# Minibinder mutations against a DUF2096 domain-containing protein

The target was a DUF2096 domain-containing protein from Methanobacteriales, possibly a single domain of the full protein.

Target sequence: MTLPVEQTWFVLVELLTDLRKRDVDVPTSITEDVRLVRTSINFYKSDPENPEMMKELKRINDMLNSIQEELLELAETVSSDYPAQWIEKLKRAARGEEVHRPPQTKSKFIVGAPPGFAAARVHLREPLAEDRVQDIAETHSLIIEFEEDDLIAIYGDSEDIKKGLREIGSFFRE

Its binding site comprised a strand (Ala118 to His123), the following loop, a helix running from Ser158 to Arg173, and nearby Phe109 and Ile110. The site mixed hydrophobic side chains with many charged ones.

Starting minibinder, 69 residues: SSTMPLDLVVDGIYYEVEIIRTPDPDSKYPDGYSYDVTANDNYKNPTKEVEELIEAGIELFRGMNARAQ

Here is the predicted structure of the unmutated complex.
């Protein structure tokens, strides 16, 4: 169904979101790392039987461990018993248990929107070259997916999405 | 007039937005168009964050005008 790394990612995003609801200041670097891991997971899933994907899976696990450590450190500031529930979810996720279901929505864009992220879906008038779109995504710490050649979904912080949309527009001006 | 669909999710709220481009010689934009926004019921009291994303969408739509010329 879902990969253990995907379940871990969902639990960490849920934890990140809950920390924000509790007014804990979560550094933007952690939010950026969470976005980058999602991109790496999607890349892995596109061709998981490729032998080169063992390196990608290792990278994903390393990034998730780093994010987990940072978020659990922040969780300790909430109360002495708050981290325990998250540690249990993370242990279950590591075993491959389905501890979090993705949100169910009416379209691929809505289903793919991570909890706690902003998202934008734009129907362009012309197809964009994937290489240029990937450059924009890297520049602004975004996840950009093509649903069609001229239909893209953008995920990230709203400020970064705003910058990405403006840069895509400038590309048409060349 | 022309439209560009723009779907947004912000804080778990779904906005189904359309940016409508209409020729307007009195426009504040130098491209000679004015831009209007229509959206689903969630857009009654948009946050600053949502308004800024829509403005970025307008900038994107304006960029595509230049390509079409």
């Amino acid at each position: 169904m879902t990969l253990p790394v995907e379940q871990t990612w969902f639990v960490l995003v849920e934890l990140l979101t809950d920390l924000r609801k509790r007014d804990v200041d979560v550094p933007t670097s952690i939010t950026e790392d969470v976005r980058l891991v999602r991109t790496s997971i999607n890349f892995y899933k596109s061709d998981p039987e490729n032998p080169e994907m063992m390196k990608e899976l290792k990278r994903i696990n390393d990034m998730l461990n780093s994010i987990q450590e940072e978020l659990l450190e922040l969780a300790e500031t909430v109360s002495s018993d708050y981290p325990a529930q998250w540690i249990e979810k993370l242990k279950r996720a590591a075993r491959g248990e389905e501890v979090h279901r993705p949100p169910q929505t009416k379209s691929k864009f809505i289903v793919g929107a991570p909890p706690g992220f902003a998202a934008a879906r734009v129907h362009l008038r012309e197809p964009l070259a994937e290489d240029r779109v990937q450059d924009i995504a890297e520049t602004h710490s975004l996840i950009i997916e093509f649903e069609e050649d001229d239909l893209i979904a953008i995920y990230g912080d709203s400020e970064d999405i705003k910058k990405g949309l403006r840069e895509i527009g400038s590309f048409f001006r060349e | 007039s022309s439209t560009m669909p723009l779907d947004l999710v912000v804080d778990g709220i779904y906005y189904e937005v359309e940016i409508i481009r209409t020729p307007d010689p009195d426009s504040k934009y130098p491209d000679g168009y004015s831009y209007d926004v229509t959206a689903n019921d969630n857009y009654k009291n948009p946050t600053k964050e949502v308004e800024e994303l829509i403005e970025a969408g307008i900038e994107l739509f304006r960029g595509m005008n230049a390509r079409a010329q």

The binder's first strand paired with the target strand, and its helix lay along the target helix. Each mutant was made from the best design so far, called the incumbent, and compared with it. All structures and effects came from computation, not from experiment.

Mutant 1. Binder Thr38 to Glu left predicted binding essentially unchanged. Neither side chain made lasting contact with the target from this position in the third strand, so the added charge had no evident partner. The starting design remained the incumbent.

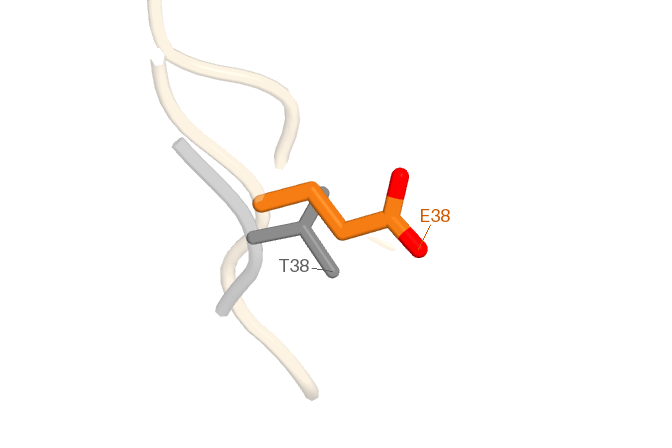
Thr38 to Glu, with the old side chain gray and the new one orange; target residues, blue in these close-ups, are too distant to appear here. Dashes in these pictures mark polar contacts in a single prediction; the discussion ignores those that don't recur across predictions.

Mutant 2. With binder Leu60 changed to Arg, predicted affinity was much lower. The leucine had reached from the helix into a hydrophobic patch formed by target Val122, Ile168 and Phe172, and the mutant could not be placed reliably on the target. Burying a long, charged side chain there was probably too costly.

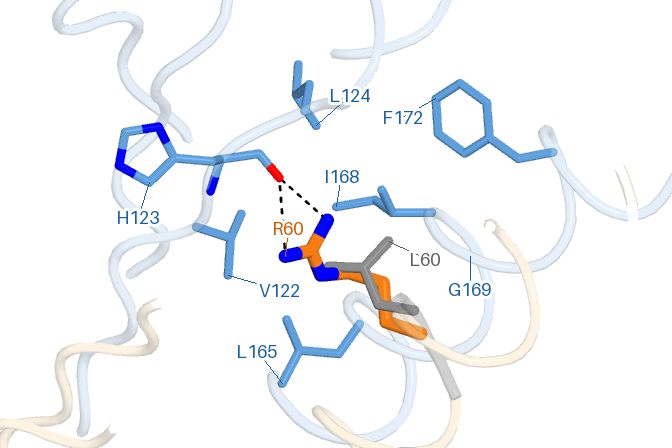
Leu60 to Arg, shown with target Val122, Leu124, Leu165, Ile168 and Phe172.

Mutant 3. Three mutations in the binder helix, Glu52 to Trp, Gly63 to Ile and Met64 to Gln, reduced predicted binding. Trp52 gave up a salt bridge to target Lys162 and only grazed that residue. Ile63 added contact with target Phe172 and Arg173, while Gln64 kept the methionine's neighbors and hydrogen-bonded to the backbone of target Arg125. The lost bridge, or a polar group beside Phe172, may have outweighed these gains.

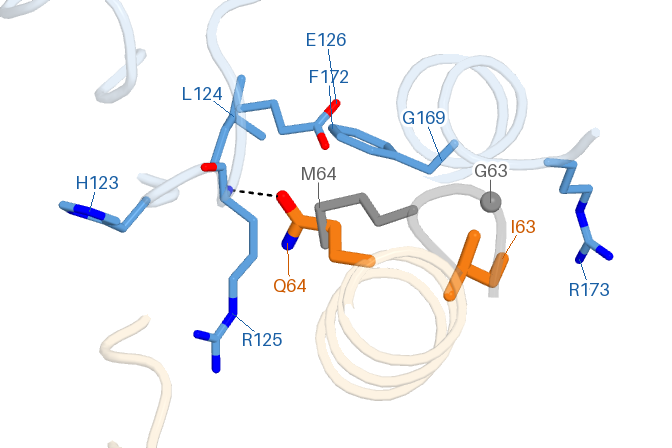
Met64 to Gln and Gly63 to Ile, near target Leu124, Arg125, Phe172 and Arg173.

Mutant 4. The predicted effect of binder Arg21 to Glu, Leu53 to Asn and Phe61 to Met was negative. Glu21 turned a like-charge pairing with target Arg125 into a salt bridge, and position 61 had little contact to lose. Leu53, however, had nestled against target Ser158, Ile161 and Lys162. Asn53 made backbone hydrogen bonds there but no longer reached Ile161, making lost hydrophobic contact a plausible cause.

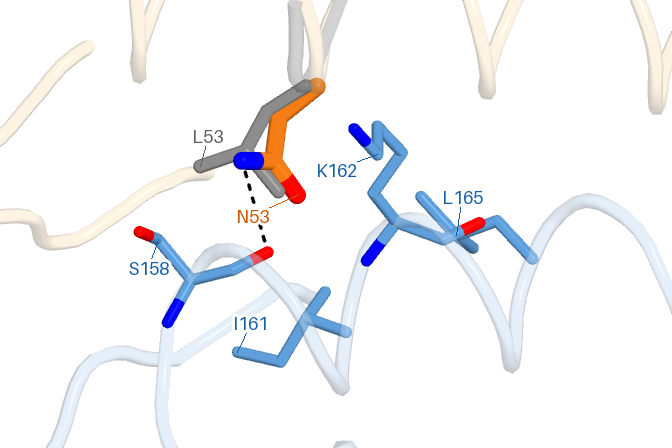
Leu53 to Asn, beside target Ser158, Ile161, Lys162 and Leu165.

Mutant 5. Binder Arg21 to Asn improved predicted binding. The arginine, in the second strand, had sat close to target Arg125, whereas the neutral asparagine had no persistent target contact. Relief of charge repulsion was the likely benefit. This mutant became the incumbent, and Asn21 was carried forward.

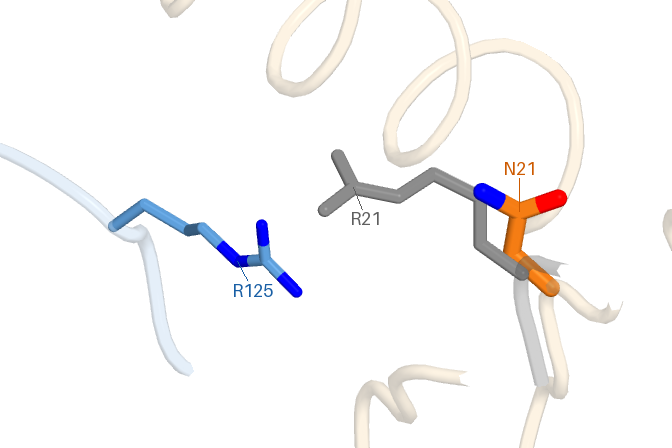
Arg21 to Asn, shown with target Arg125.

Mutant 6. Predicted affinity was far lower after binder Leu8 to Met, Asp11 to Tyr and Ala56 to Glu. Met8 still rested on target Ala120, and Tyr11, in a loop, only brushed the target. Glu56 gained a salt bridge to target Arg166, but binder Glu49 and Leu53 lost contacts with target Ser158. A larger residue at 56 may have pushed the helices apart, although Met8 could also have contributed.

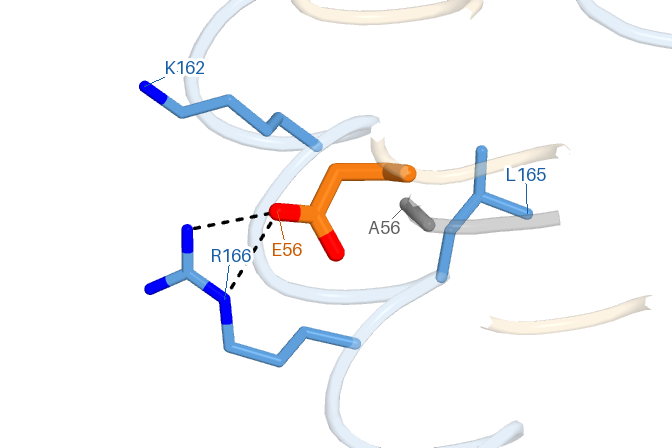
Ala56 to Glu, facing target Lys162, Leu165 and Arg166.

Mutant 7. Binder Pro5 to Thr, Val9 to Asp and Tyr14 to Leu had no appreciable predicted effect. Position 5 remained marginal to the interface. Asp9 lost contact with target Phe109 but kept the backbone hydrogen bond to Ala119, and Leu14 retained Phe109 while losing Ile110. The preserved strand pairing may explain this tolerance. The incumbent stayed.

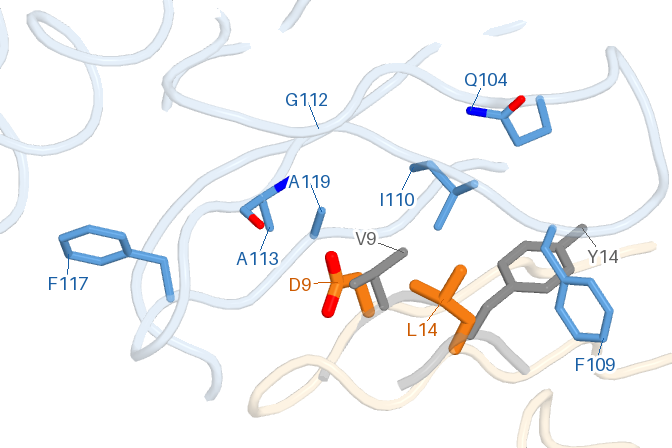
Val9 to Asp and Tyr14 to Leu, near target Phe109, Ile110, Ala113 and Ala119.

Mutant 8. Combining binder Ser2 to Asn, Tyr14 to Leu and Asp41 to Glu left predicted affinity about the same. The hydrogen bond from Ser2 to target Arg125 disappeared, but the backbone of binder Ser1 formed one instead, perhaps compensating. Leu14 touched target Ile110 but not Phe109, and loop position 41 stayed clear of the target. Nothing was carried forward.

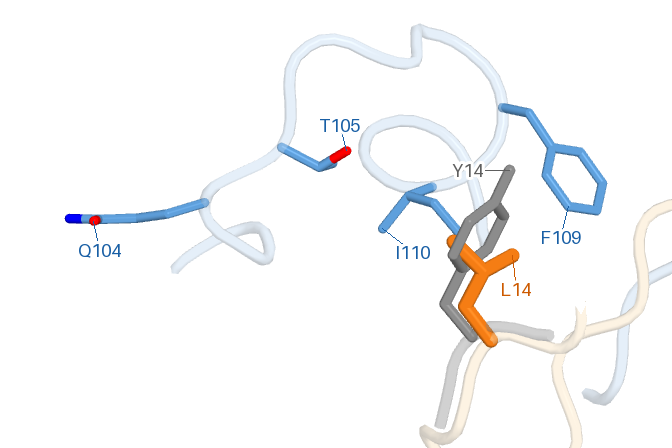
Tyr14 to Leu, with target Gln104, Thr105, Phe109 and Ile110.

Mutant 9. Binder Leu8 to Phe, Ala56 to Ser and Arg62 to Tyr sharply reduced predicted binding. Phe8 still lay against target Ala120, Ser56 hydrogen-bonded to target Arg166 and the Lys162 backbone, and Tyr62 reached target Arg173. Yet binder residues 52, 53 and 59 each lost a contact along the target helix. As in mutant 6, positions 8 and 56 changed together, so either could have disturbed the fit.

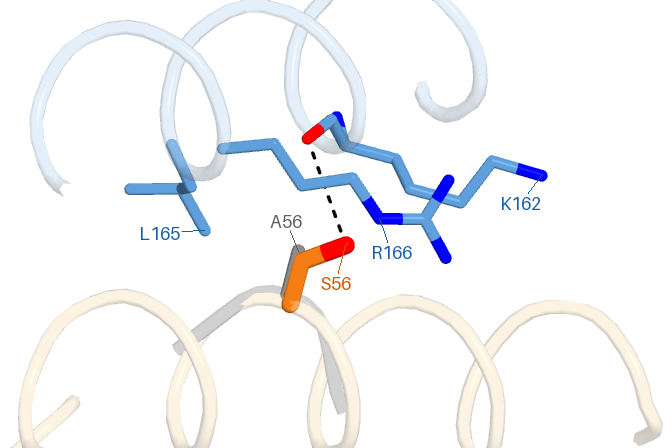
Ala56 to Ser, next to target Lys162, Leu165 and Arg166.

Mutant 10. For binder Leu8 to Arg, Glu52 to Gln and Ala66 to Lys, the predicted effect was strongly negative. No dependable binding arrangement emerged, so only the old contacts offered clues. Arg8 put a charge where leucine had covered target Ala120, Gln52 could not retain the salt bridge to Lys162, and Lys66 added positive charge near Arg173. Any of these might have been responsible.

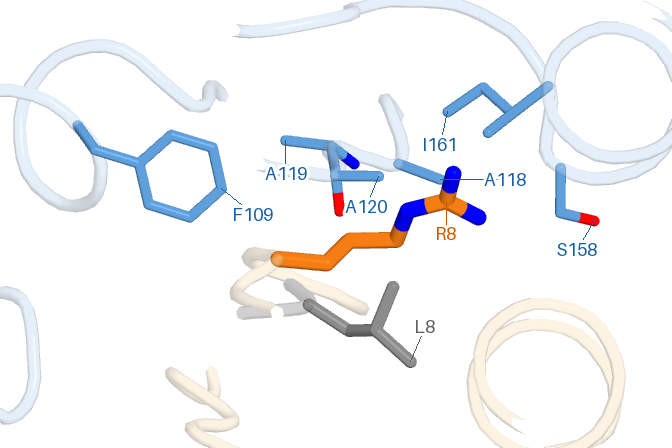
Leu8 to Arg, overlaid on the earlier design's pose, with target Phe109, Ala120, Ser158 and Ile161.

Mutant 11. On its own, binder Tyr14 to Leu left predicted binding effectively unchanged. Tyrosine had contacted both target Phe109 and Ile110, while leucine kept only Ile110. The aromatic ring therefore seemed dispensable, but the incumbent was retained.

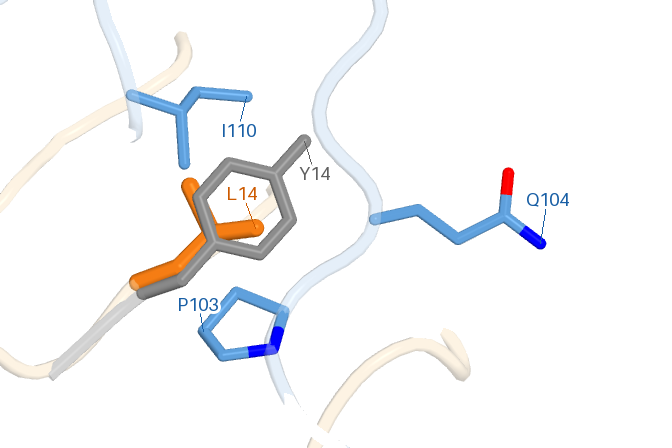
Tyr14 to Leu, with the old binder overlaid on the new pose, near target Pro103, Gln104 and Ile110.

Mutant 12. Binder Leu53 to Gly, Glu59 to Thr and Arg62 to Lys gave much lower predicted affinity. Gly53 abandoned the leucine's close fit against target Ser158, Ile161 and Lys162, and glycine also tends to destabilize helices. Thr59 still touched target Arg166 but lost the salt bridge, while Lys62 scarcely reached the target. The result again suggested a need for hydrophobic bulk at 53, without isolating it.

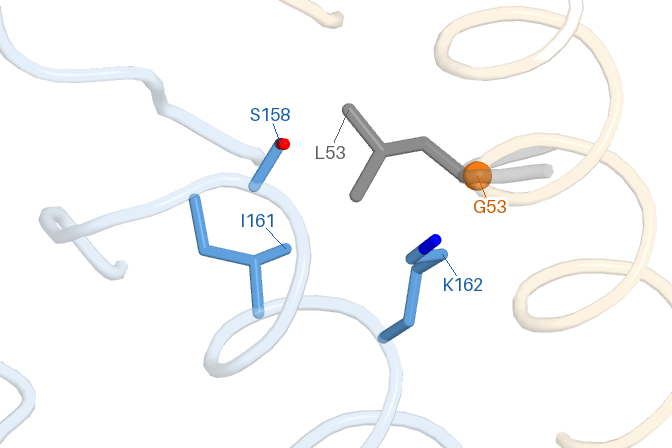
Leu53 to Gly, opposite target Ser158, Ile161 and Lys162.

Mutant 13. Predicted binding was reduced by binder Asp7 to Val, Val10 to Tyr and Arg67 to Ile. Val7 kept the backbone pairing with target Arg121 but lost the salt bridge to it and the contact with Phe109. Ile67 stayed against target Phe172 but could not bridge to Glu126. Tyr10's new contact with target Ser158 apparently did not make up for the missing charge pairs.

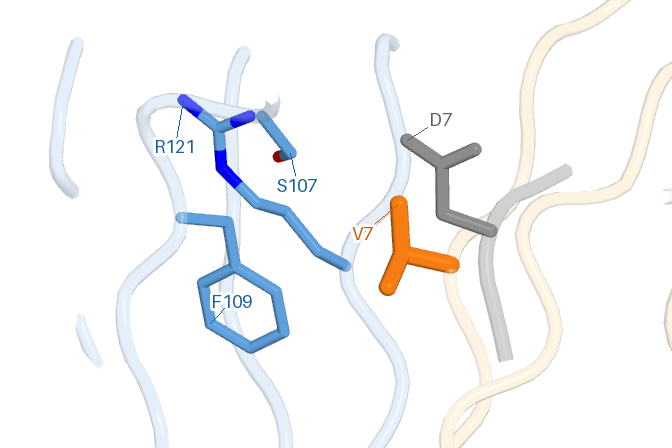
Asp7 to Val, with target Ser107, Phe109 and Arg121.

Mutant 14. Binder Pro5 to Val was roughly neutral for predicted affinity. Both residues merely skimmed target Arg121, Val122 and His123, consistent with the tolerance of threonine here in mutant 7. The mutation was not kept.

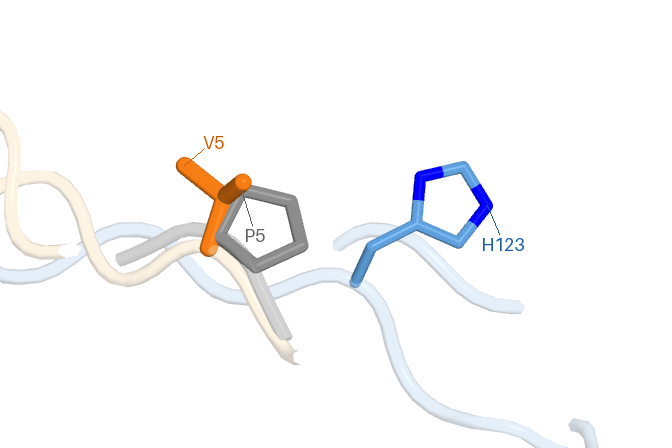
Pro5 to Val, beside target His123.

Mutant 15. Changing binder Gly63 to Glu made little difference to predicted binding. Where glycine had hardly met the target, glutamate lay against Gly169 and formed a salt bridge with Arg173. Binder Glu59 meanwhile lost close contact with target Arg166, which may have offset the gain. The incumbent held.

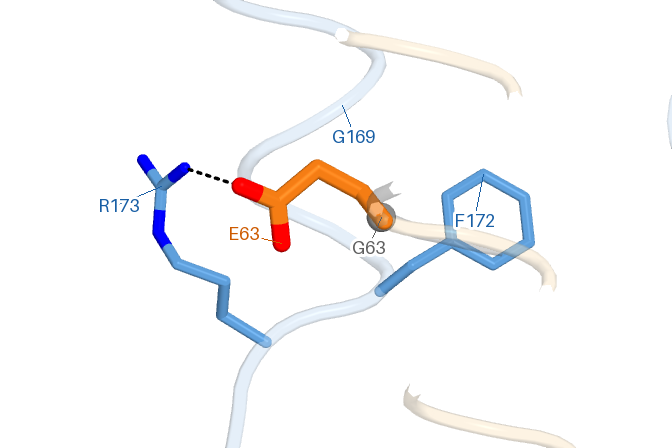
Gly63 to Glu, facing target Gly169, Phe172 and Arg173.

Mutant 16. Predicted affinity was higher with binder Tyr14 to Leu, Glu49 to Lys and Gly63 to Asp. Leu14 made only slight contact with target Ile110. Lys49 stayed against target Ser158 without the former hydrogen bond, and its charge may have suited nearby Glu159. Asp63 met target Gly169 and bridged to Arg173, as Glu63 had done without benefit, so the contacts did not reveal which mutation helped. All three were kept.

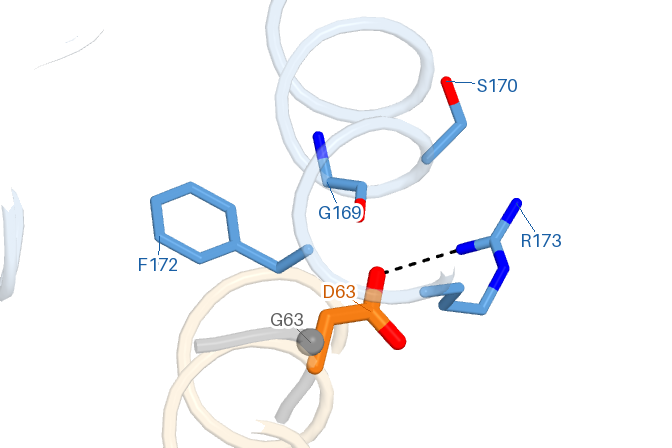
Gly63 to Asp, with target Gly169, Ser170, Phe172 and Arg173.

Mutant 16 was the best design overall, differing from the start by Tyr14 to Leu, Arg21 to Asn, Glu49 to Lys and Gly63 to Asp. Its predicted binding was greatly improved over the starting design, and its interface was modelled with confidence.

Final sequence: SSTMPLDLVVDGILYEVEIINTPDPDSKYPDGYSYDVTANDNYKNPTKKVEELIEAGIELFRDMNARAQ

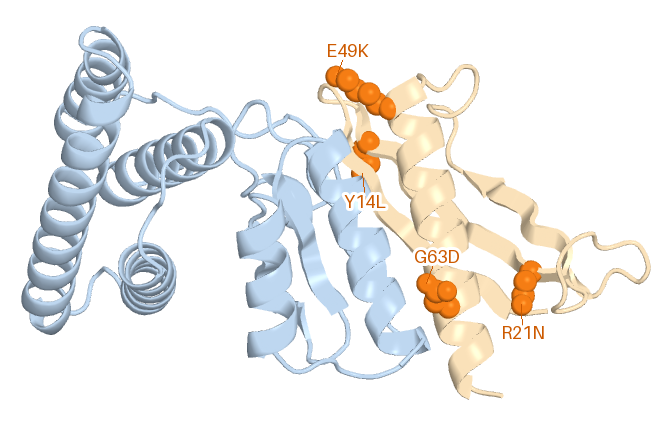
The final complex, with the target pale blue, the binder pale orange and the side chains that differ from the start as orange spheres.

Against this target, the predictions favored a hydrophobic center bordered by complementary charges. The clearest case was binder Leu60 against target Ile168 and Phe172. Evidence from combined mutations also favored Leu53 against Ile161, Leu8 over Ala120, a small Ala56 facing Leu165 and Met64 beside Phe172. Binder residues 7 and 9 anchored the strand pairing through their backbones.

Around this center, the best model paired binder Asp7, Glu52, Glu59 and Asp63 with target Arg121, Lys162, Arg166 and Arg173, respectively, and binder Arg67 with target Glu126. A neutral residue at binder position 21 was preferred to arginine near target Arg125, while positions 5, 14 and 38 tolerated the substitutions tried. The predictions argued against charged or polar groups in the hydrophobic center, like charges facing each other, and giving up a snug nonpolar fit for extra hydrogen bonds or salt bridges.